A valine on an exposed strand marks the centre of this site on bacterial 6-carboxy-5,6,7,8-tetrahydropterin synthase. Its backbone pairs with the CDR3 loop of a 126-residue nanobody, while its side chain meets CDR2. All structures and outcomes here are computed predictions, plausible but unverified by measurement.

Target: MYISTKRFTGYPCTHRQWRDEGHCRFVHGYSREFSFWFKAKTLDEKGWVMDFGGFKEFKTFLDDTFDHTFLANADDPELPLFEEMHKKGIVKLRVLESVGMEGTSKFLHQKMNEYLDKKTGGRVYCFRVETRENEKNSGLYEEDKSGFSAV

Starting nanobody: QVQLQESGGGLVQAGGSLRLSCAASGRSFSDYSMGWYRQAPGKEREFVATIFPSGVTRYADSVKGRFTISRDNAKNTVYLQMNSLKPEDTAVYYCAAFLVLIATRDGFSTGGIDYWGQGTQVTVSS

Predicted structure:
Amino acid sequence: MYISTKRFTGYPCTHRQWRDEGHCRFVHGYSREFSFWFKAKTLDEKGWVMDFGGFKEFKTFLDDTFDHTFLANADDPELPLFEEMHKKGIVKLRVLESVGMEGTSKFLHQKMNEYLDKKTGGRVYCFRVETRENEKNSGLYEEDKSGFSAV
Amino acid sequence: QVQLQESGGGLVQAGGSLRLSCAASGRSFSDYSMGWYRQAPGKEREFVATIFPSGVTRYADSVKGRFTISRDNAKNTVYLQMNSLKPEDTAVYYCAAFLVLIATRDGFSTGGIDYWGQGTQVTVSS
């Protein structure tokens, strides 16, 4: 089993945890970083798990979602206000089921594996994603394929 | 990989009702947000309604109170109940699946959509 990693950095975005009774209920921001762990049973013809120059479409998705954006929960009761802020050019609004680090890692795990299925025909699998909010804290999602197969 | 197939379109008189269905196949339907967009002749595809995995819904202003989106995860199907139809509702209606919804001035962009159906025609006669 071969393992390789890719990190994407420099994603300044804001969010809030509207259910939090402490300070995370306020809008706040981090420059988020995303790390991906890939595995494959076989290398490609160049001896790689994955050509890391081949992530252009995935990077475009990350840029569109996390670069200078405001991430709002779909169920946030203030969503109508945030939509108004977007109409006025105050925020670049993105609406998601989850905006925290762990939930972001889960959704990126799904998004990356759909990308990898398309690009590698199932040869490469992403088994771990980390979303880091700062040097001290991150959230991870791990889901391994039992008996991992290229098919 | 998700495949989407719409049904339920047709010709209806103004004031009437239609129910659109979108059957999804492939893995992870319950993790996707689902939505409906529409495209009238000579216009760009525009947002109609969305439903998130949590059941939260959002609607375009032009359809609020007339259209209802719902989903049945056991059947991998999303529905659009369209009541009080107007000639302005005439369009091809597209089912969509996505993980991120990108706001625009008048609704939500097509730019974040991961999968589209082939579309079903709705024609509302006066």

The first mutant carries A103T in CDR3, where the alanine rests against target His86 and Leu93 and hydrogen-bonds to both through its backbone. The thing to know about A103T is that it leaves the predicted interaction about the same. Threonine keeps both partners and adds a side-chain bond to His86, apparently to little profit.

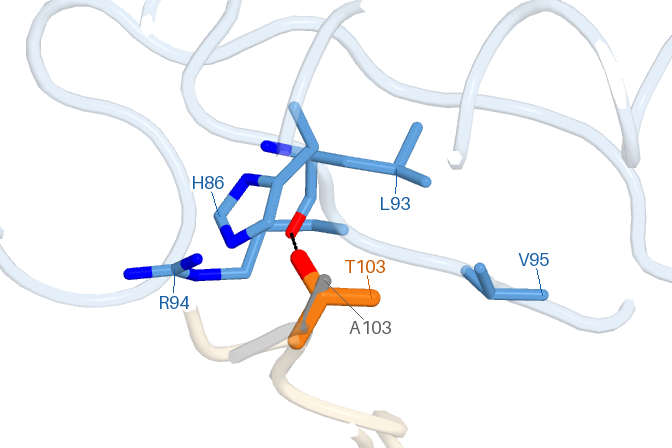
A103T is shown near target His86 and Leu93, with the old side chain gray, the new one orange and target residues blue. Throughout, dashed lines are the polar contacts of just the one model drawn; the text goes by what most predictions agree on, which may be fewer bonds.

S28Y replaces a CDR1 serine that only grazes target Gln110. With this swap, the modelled complex appears as stable as the running best, still the starting design. Tyrosine lies against Gln110, a contact that may be too peripheral to matter.

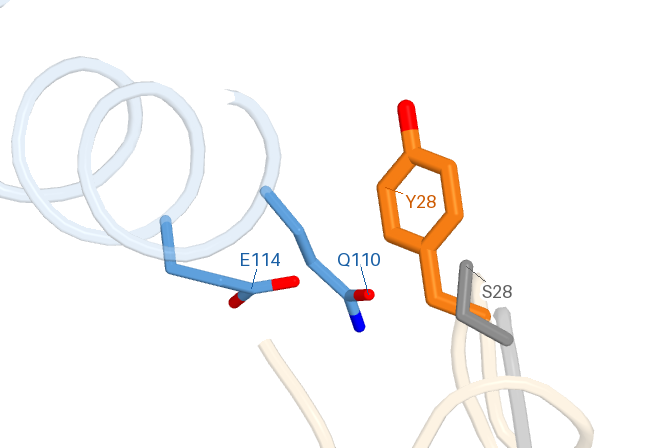
S28Y is shown with target Gln110 and Glu114.

F108Y adds a hydroxyl to a CDR3 ring in faint contact with target Glu83 and Val95. The outcome is a predicted gain in binding, and this mutant becomes the running best. Tyrosine hydrogen-bonds to Glu83 and settles against both residues, so the hydroxyl probably anchors a previously loose ring.

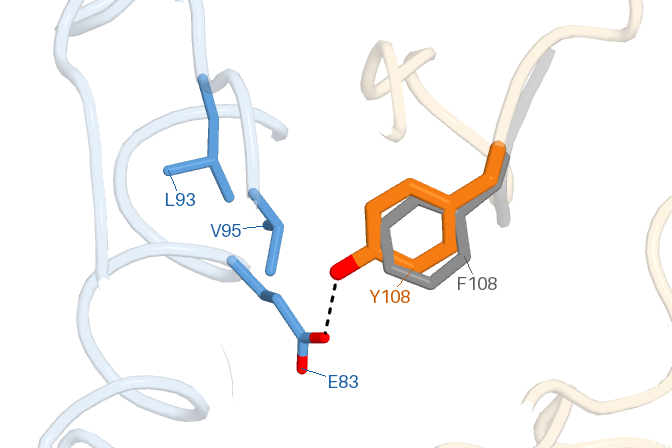
F108Y is shown with target Glu83, Leu93 and Val95.

V56T and R58F come together in CDR2. The valine touches target Ala74 and Asp75, while the arginine lies on Leu79 and forms a salt bridge with Glu83. The pair is expected to leave binding as is. Threonine keeps valine's contacts, and phenylalanine covers target Ala74, Leu79 and Val95, perhaps making up for the lost bridge.

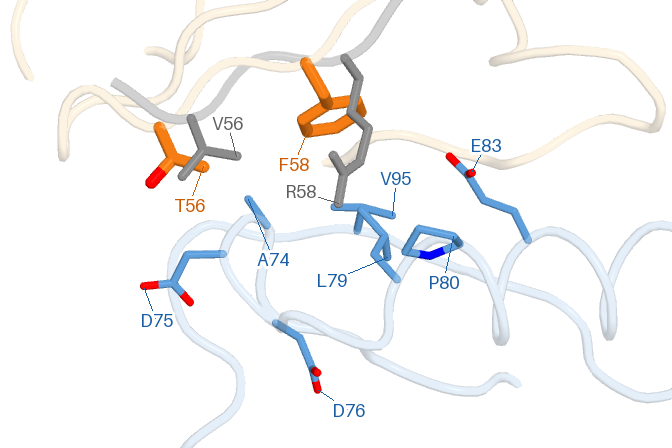
V56T and R58F are shown with target Ala74, Asp75, Leu79, Glu83 and Val95.

S28Q and R58Y change the serine near target Gln110 and the arginine that spans target Leu79 and Glu83. Together they weaken the predicted interaction. Glutamine merely brushes the target, while tyrosine trades the salt bridge for packing and a hydrogen bond to the backbone of target Ala74. These contacts do not reveal which swap is responsible.

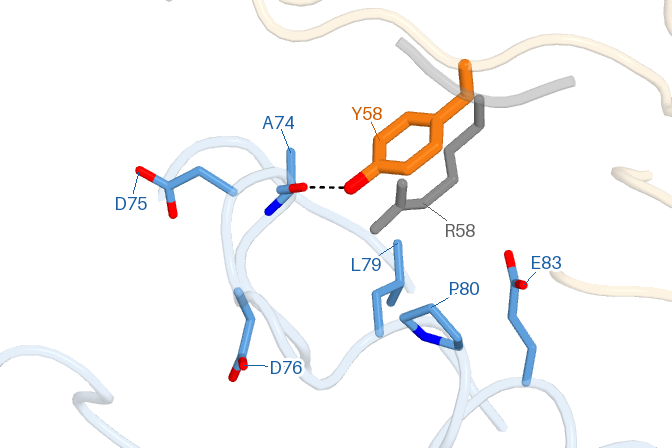
R58Y is shown with target Ala74, Leu79 and Glu83.

S54M and Y108N replace a CDR2 serine hydrogen-bonded to target Glu97 and the tyrosine on target Glu83 and Val95. Carrying both, the modelled complex appears less stable than the running best. Methionine keeps the backbone bond to Glu97 but loses the side-chain one, and asparagine makes no lasting contact. Losing the ring is a plausible cause, though neither swap is tested alone.

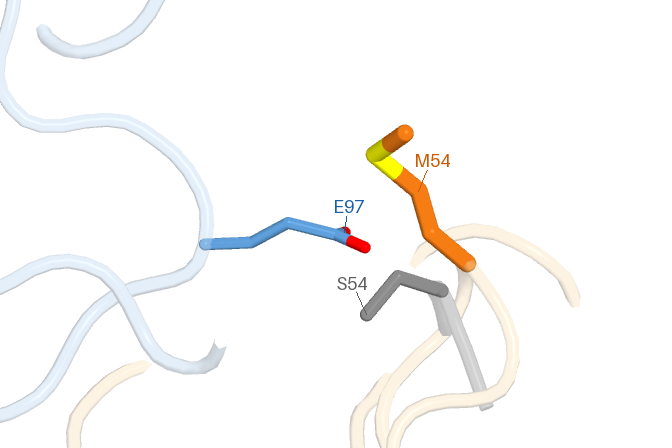
S54M is shown with target Glu97.

A103G removes the methyl group that sits against target His86 and Leu93. The outcome is no real change in computed binding. Glycine gives up the packing but retains both backbone hydrogen bonds, suggesting that the methyl contributes little.

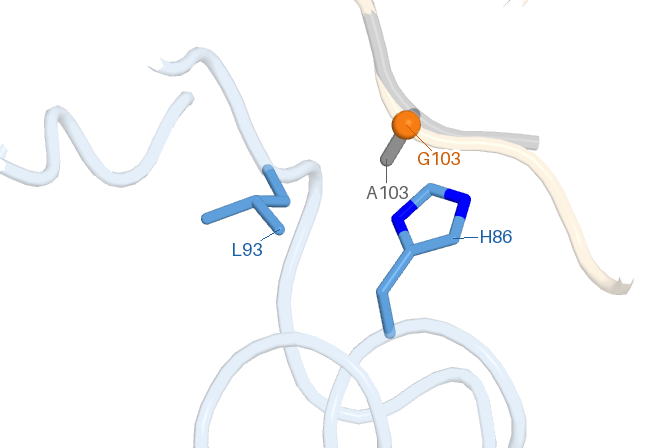
A103G is shown with target His86 and Leu93.

A103P changes the same alanine, whose backbone pairs with that of target Leu93. The swap is expected to leave binding much as it is. Proline has no amide hydrogen and forfeits that pairing, and binder Leu99 and Tyr108 lose some packing. It still bonds to His86 and fits against both target residues, and its rigidity may offset the losses.

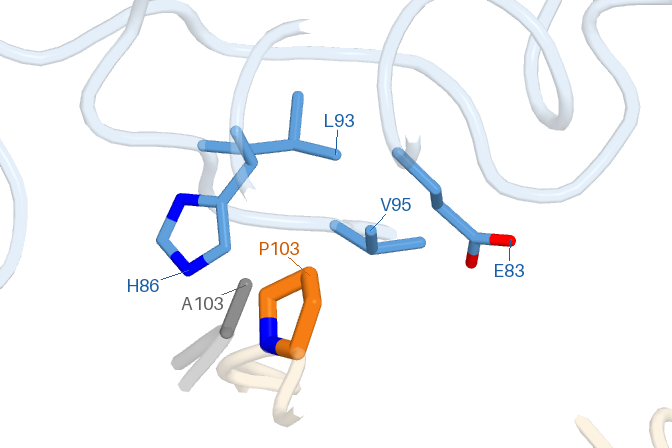
A103P is shown with target Glu83, His86, Leu93 and Val95.

F52L replaces the CDR2 ring lying across target Ala74 and Val95. The thing to know about this swap is that it weakens the modelled interaction. Leucine reaches Ala74 and Glu97 but misses Val95, and binder Pro53 and Val100 also shed contacts. A broad ring probably covers this nonpolar patch better than a smaller, branched chain.

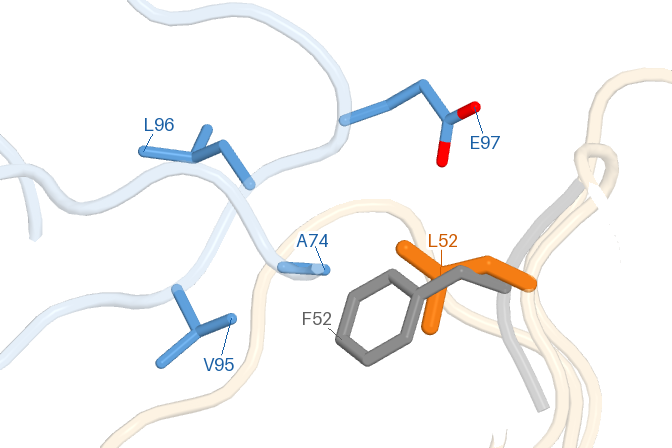
F52L is shown with target Ala74, Val95 and Glu97.

P53R exchanges a CDR2 proline that leans on target Glu97. Carrying it, the complex is predicted to be more stable, and the swap joins F108Y in the running best. Arginine stays against Glu97 and gains a backbone hydrogen bond to it. Binder Ser33 also bonds to Glu97, although binder Val100 loses some packing. No salt bridge appears, so the benefit may come from freeing a backbone amide, helped by positive charge near an acid.

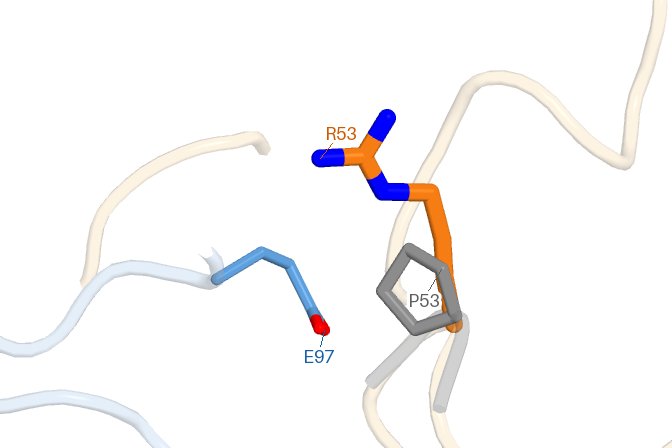
P53R is shown with target Glu97.

G111R puts a long side chain on a CDR3 glycine that has no persistent contact. The outcome is essentially unchanged predicted binding. Arginine forms a salt bridge with target Asp64 but also approaches target Arg94, so attraction and repulsion may cancel.

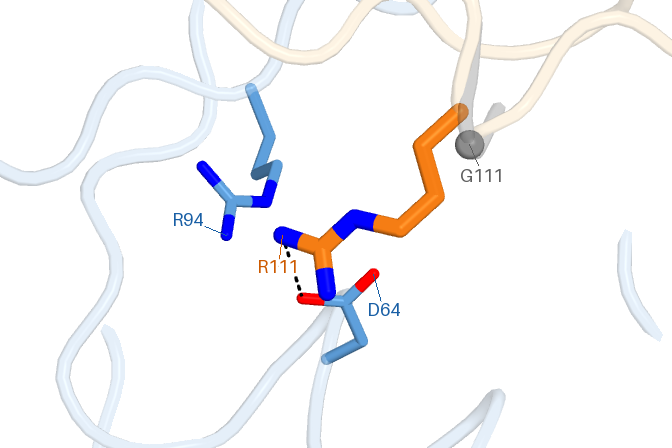
G111R is shown with target Asp64 and Arg94.

R58L alone replaces the arginine that touches target Leu79 and pairs with Glu83. It is expected to leave binding as is. Leucine keeps the Leu79 contact, while at target Glu97 a salt bridge from binder Arg53 replaces the bond from binder Ser33. The bridge to Glu83 seems dispensable, as the earlier phenylalanine mutant also suggests.

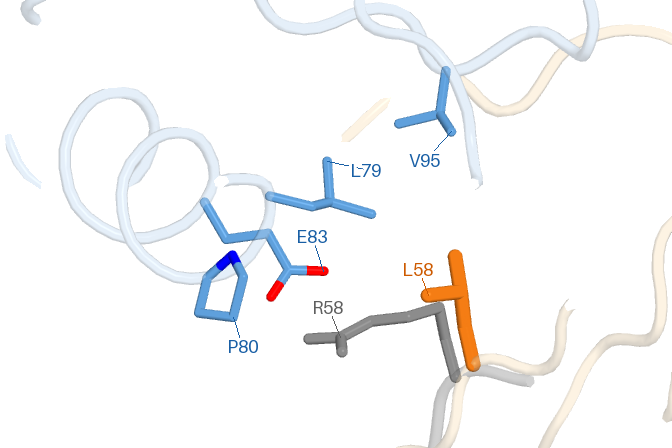
R58L is shown with target Leu79, Pro80 and Glu83.

Y115I alters a tyrosine at the end of CDR3 that just skims target Glu114. This swap greatly weakens the predicted interaction. Isoleucine skims the same residue, and the binder even gains contacts elsewhere, so the contacts do not explain the loss. The tyrosine may support the shape of the loop.

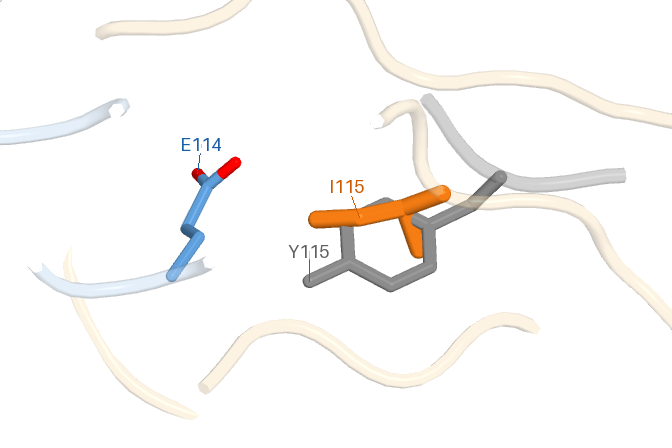
Y115I is shown with target Glu114.

S33G and V100L change the CDR1 serine bonded to target Glu97 and a CDR3 valine resting on target Leu96 and Phe107. With both, the modelled complex appears more stable, and this mutant becomes the running best. Glycine loses the hydrogen bond, while leucine keeps valine's partners and extends to target Thr65 and Arg94. Fuller packing is a reasonable explanation, but glycine could also help by making room, and the credit cannot be divided.

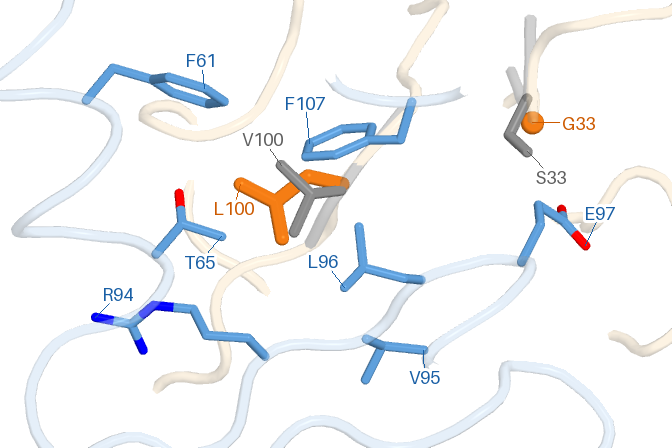
S33G and V100L are shown with target Thr65, Arg94, Leu96, Glu97 and Phe107.

L99N puts an amide in place of the CDR3 leucine against target Phe107 and Gln110. The outcome is a loss of predicted binding. Asparagine still touches Phe107 and hydrogen-bonds to Gln110, but that bond probably cannot repay the cost of burying a polar group beside an aromatic ring.

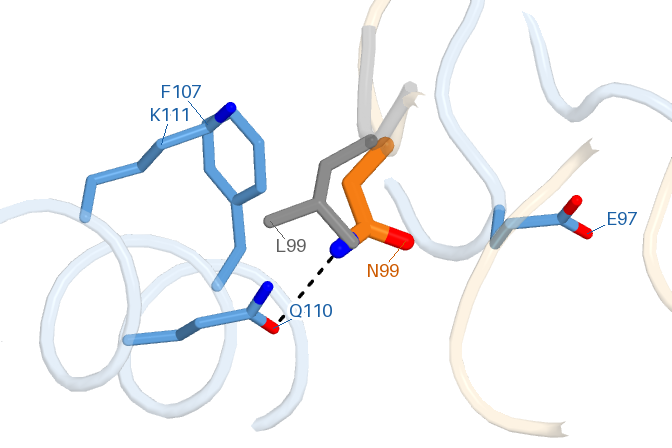
L99N is shown with target Phe107 and Gln110.

F52K and D114W replace the ring on target Ala74, Val95 and Glu97, and a CDR3 aspartate that forms a salt bridge with target Lys111 near target Glu114. The pair is expected to weaken binding severely. Lysine retains only Ala74. Tryptophan contacts target Phe107, Lys111 and Glu114, but the bridge is gone, as is binder Tyr32's bond to Glu114. The F52L result suggests that losing the ring accounts for part of the damage.

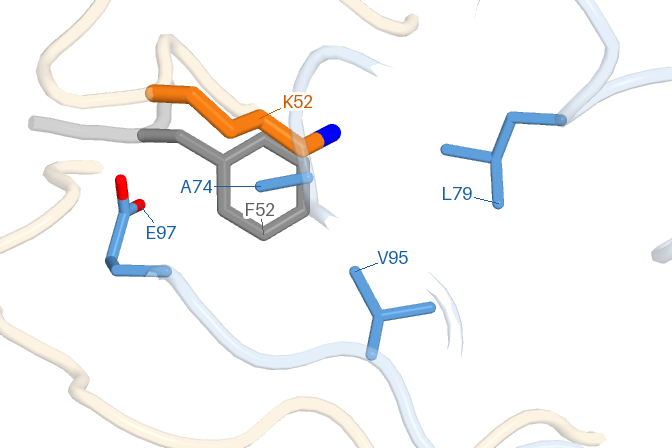
F52K is shown with target Ala74, Val95 and Glu97.

Y108W and D114G change the tyrosine on target Glu83 and Val95 and the aspartate paired with target Lys111. The thing to know about this pair is that it sharply weakens the computed interaction. Tryptophan spreads onto target Leu93 but loses the Glu83 hydrogen bond, and glycine falls out of contact as binder Ile113 meets Lys111. Either lost polar interaction could be responsible, as could a more flexible loop.

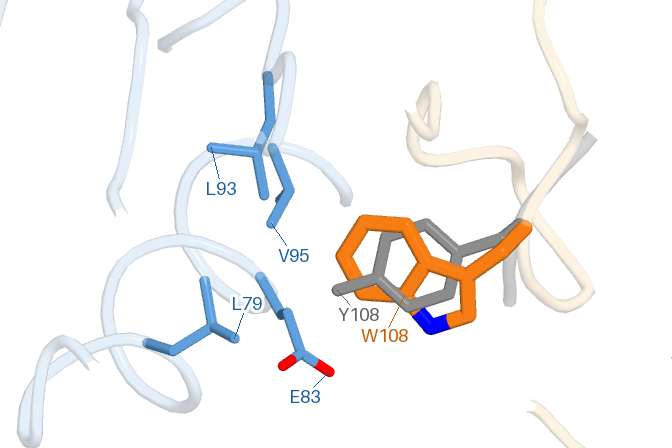
Y108W is shown with target Glu83, Leu93 and Val95.

The best design overall carries S33G, P53R, V100L and F108Y. It is predicted to bind far better than the starting nanobody, and its interface is modelled with confidence.

Final nanobody: QVQLQESGGGLVQAGGSLRLSCAASGRSFSDYGMGWYRQAPGKEREFVATIFRSGVTRYADSVKGRFTISRDNAKNTVYLQMNSLKPEDTAVYYCAAFLLLIATRDGYSTGGIDYWGQGTQVTVSS

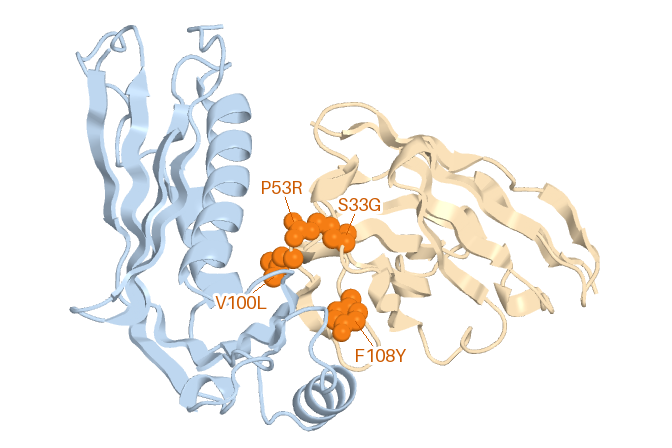
The final complex is shown with the target pale blue, the binder pale orange and the side chains changed from the start as orange spheres.

The predictions favor a binder whose CDR3 runs along the target strand, with backbone bonds from binder Leu101 and Ala103 to target Val95 and Leu93. Around that pairing they favor nonpolar side chains: phenylalanine at binder position 52 over target Ala74 and Val95, and leucines at 99 and 100 against target Phe107, the latter tested only alongside glycine at 33. The target's acids are best met by tyrosine at binder position 108 for Glu83 and by arginine at 53, with its backbone bond, for Glu97.

Binder Tyr115 is worth keeping despite its slight contact. So is Asp114, since both mutants lacking it fare far worse in the model, although each carries a second swap. Binder position 103 accepts glycine, threonine or proline, and 58 accepts leucine, while the added contacts tried at 28 and 111 bring no predicted gain. The predictions argue against shrinking the ring at 52, making 99 polar, or giving up the tyrosines at 108 and 115.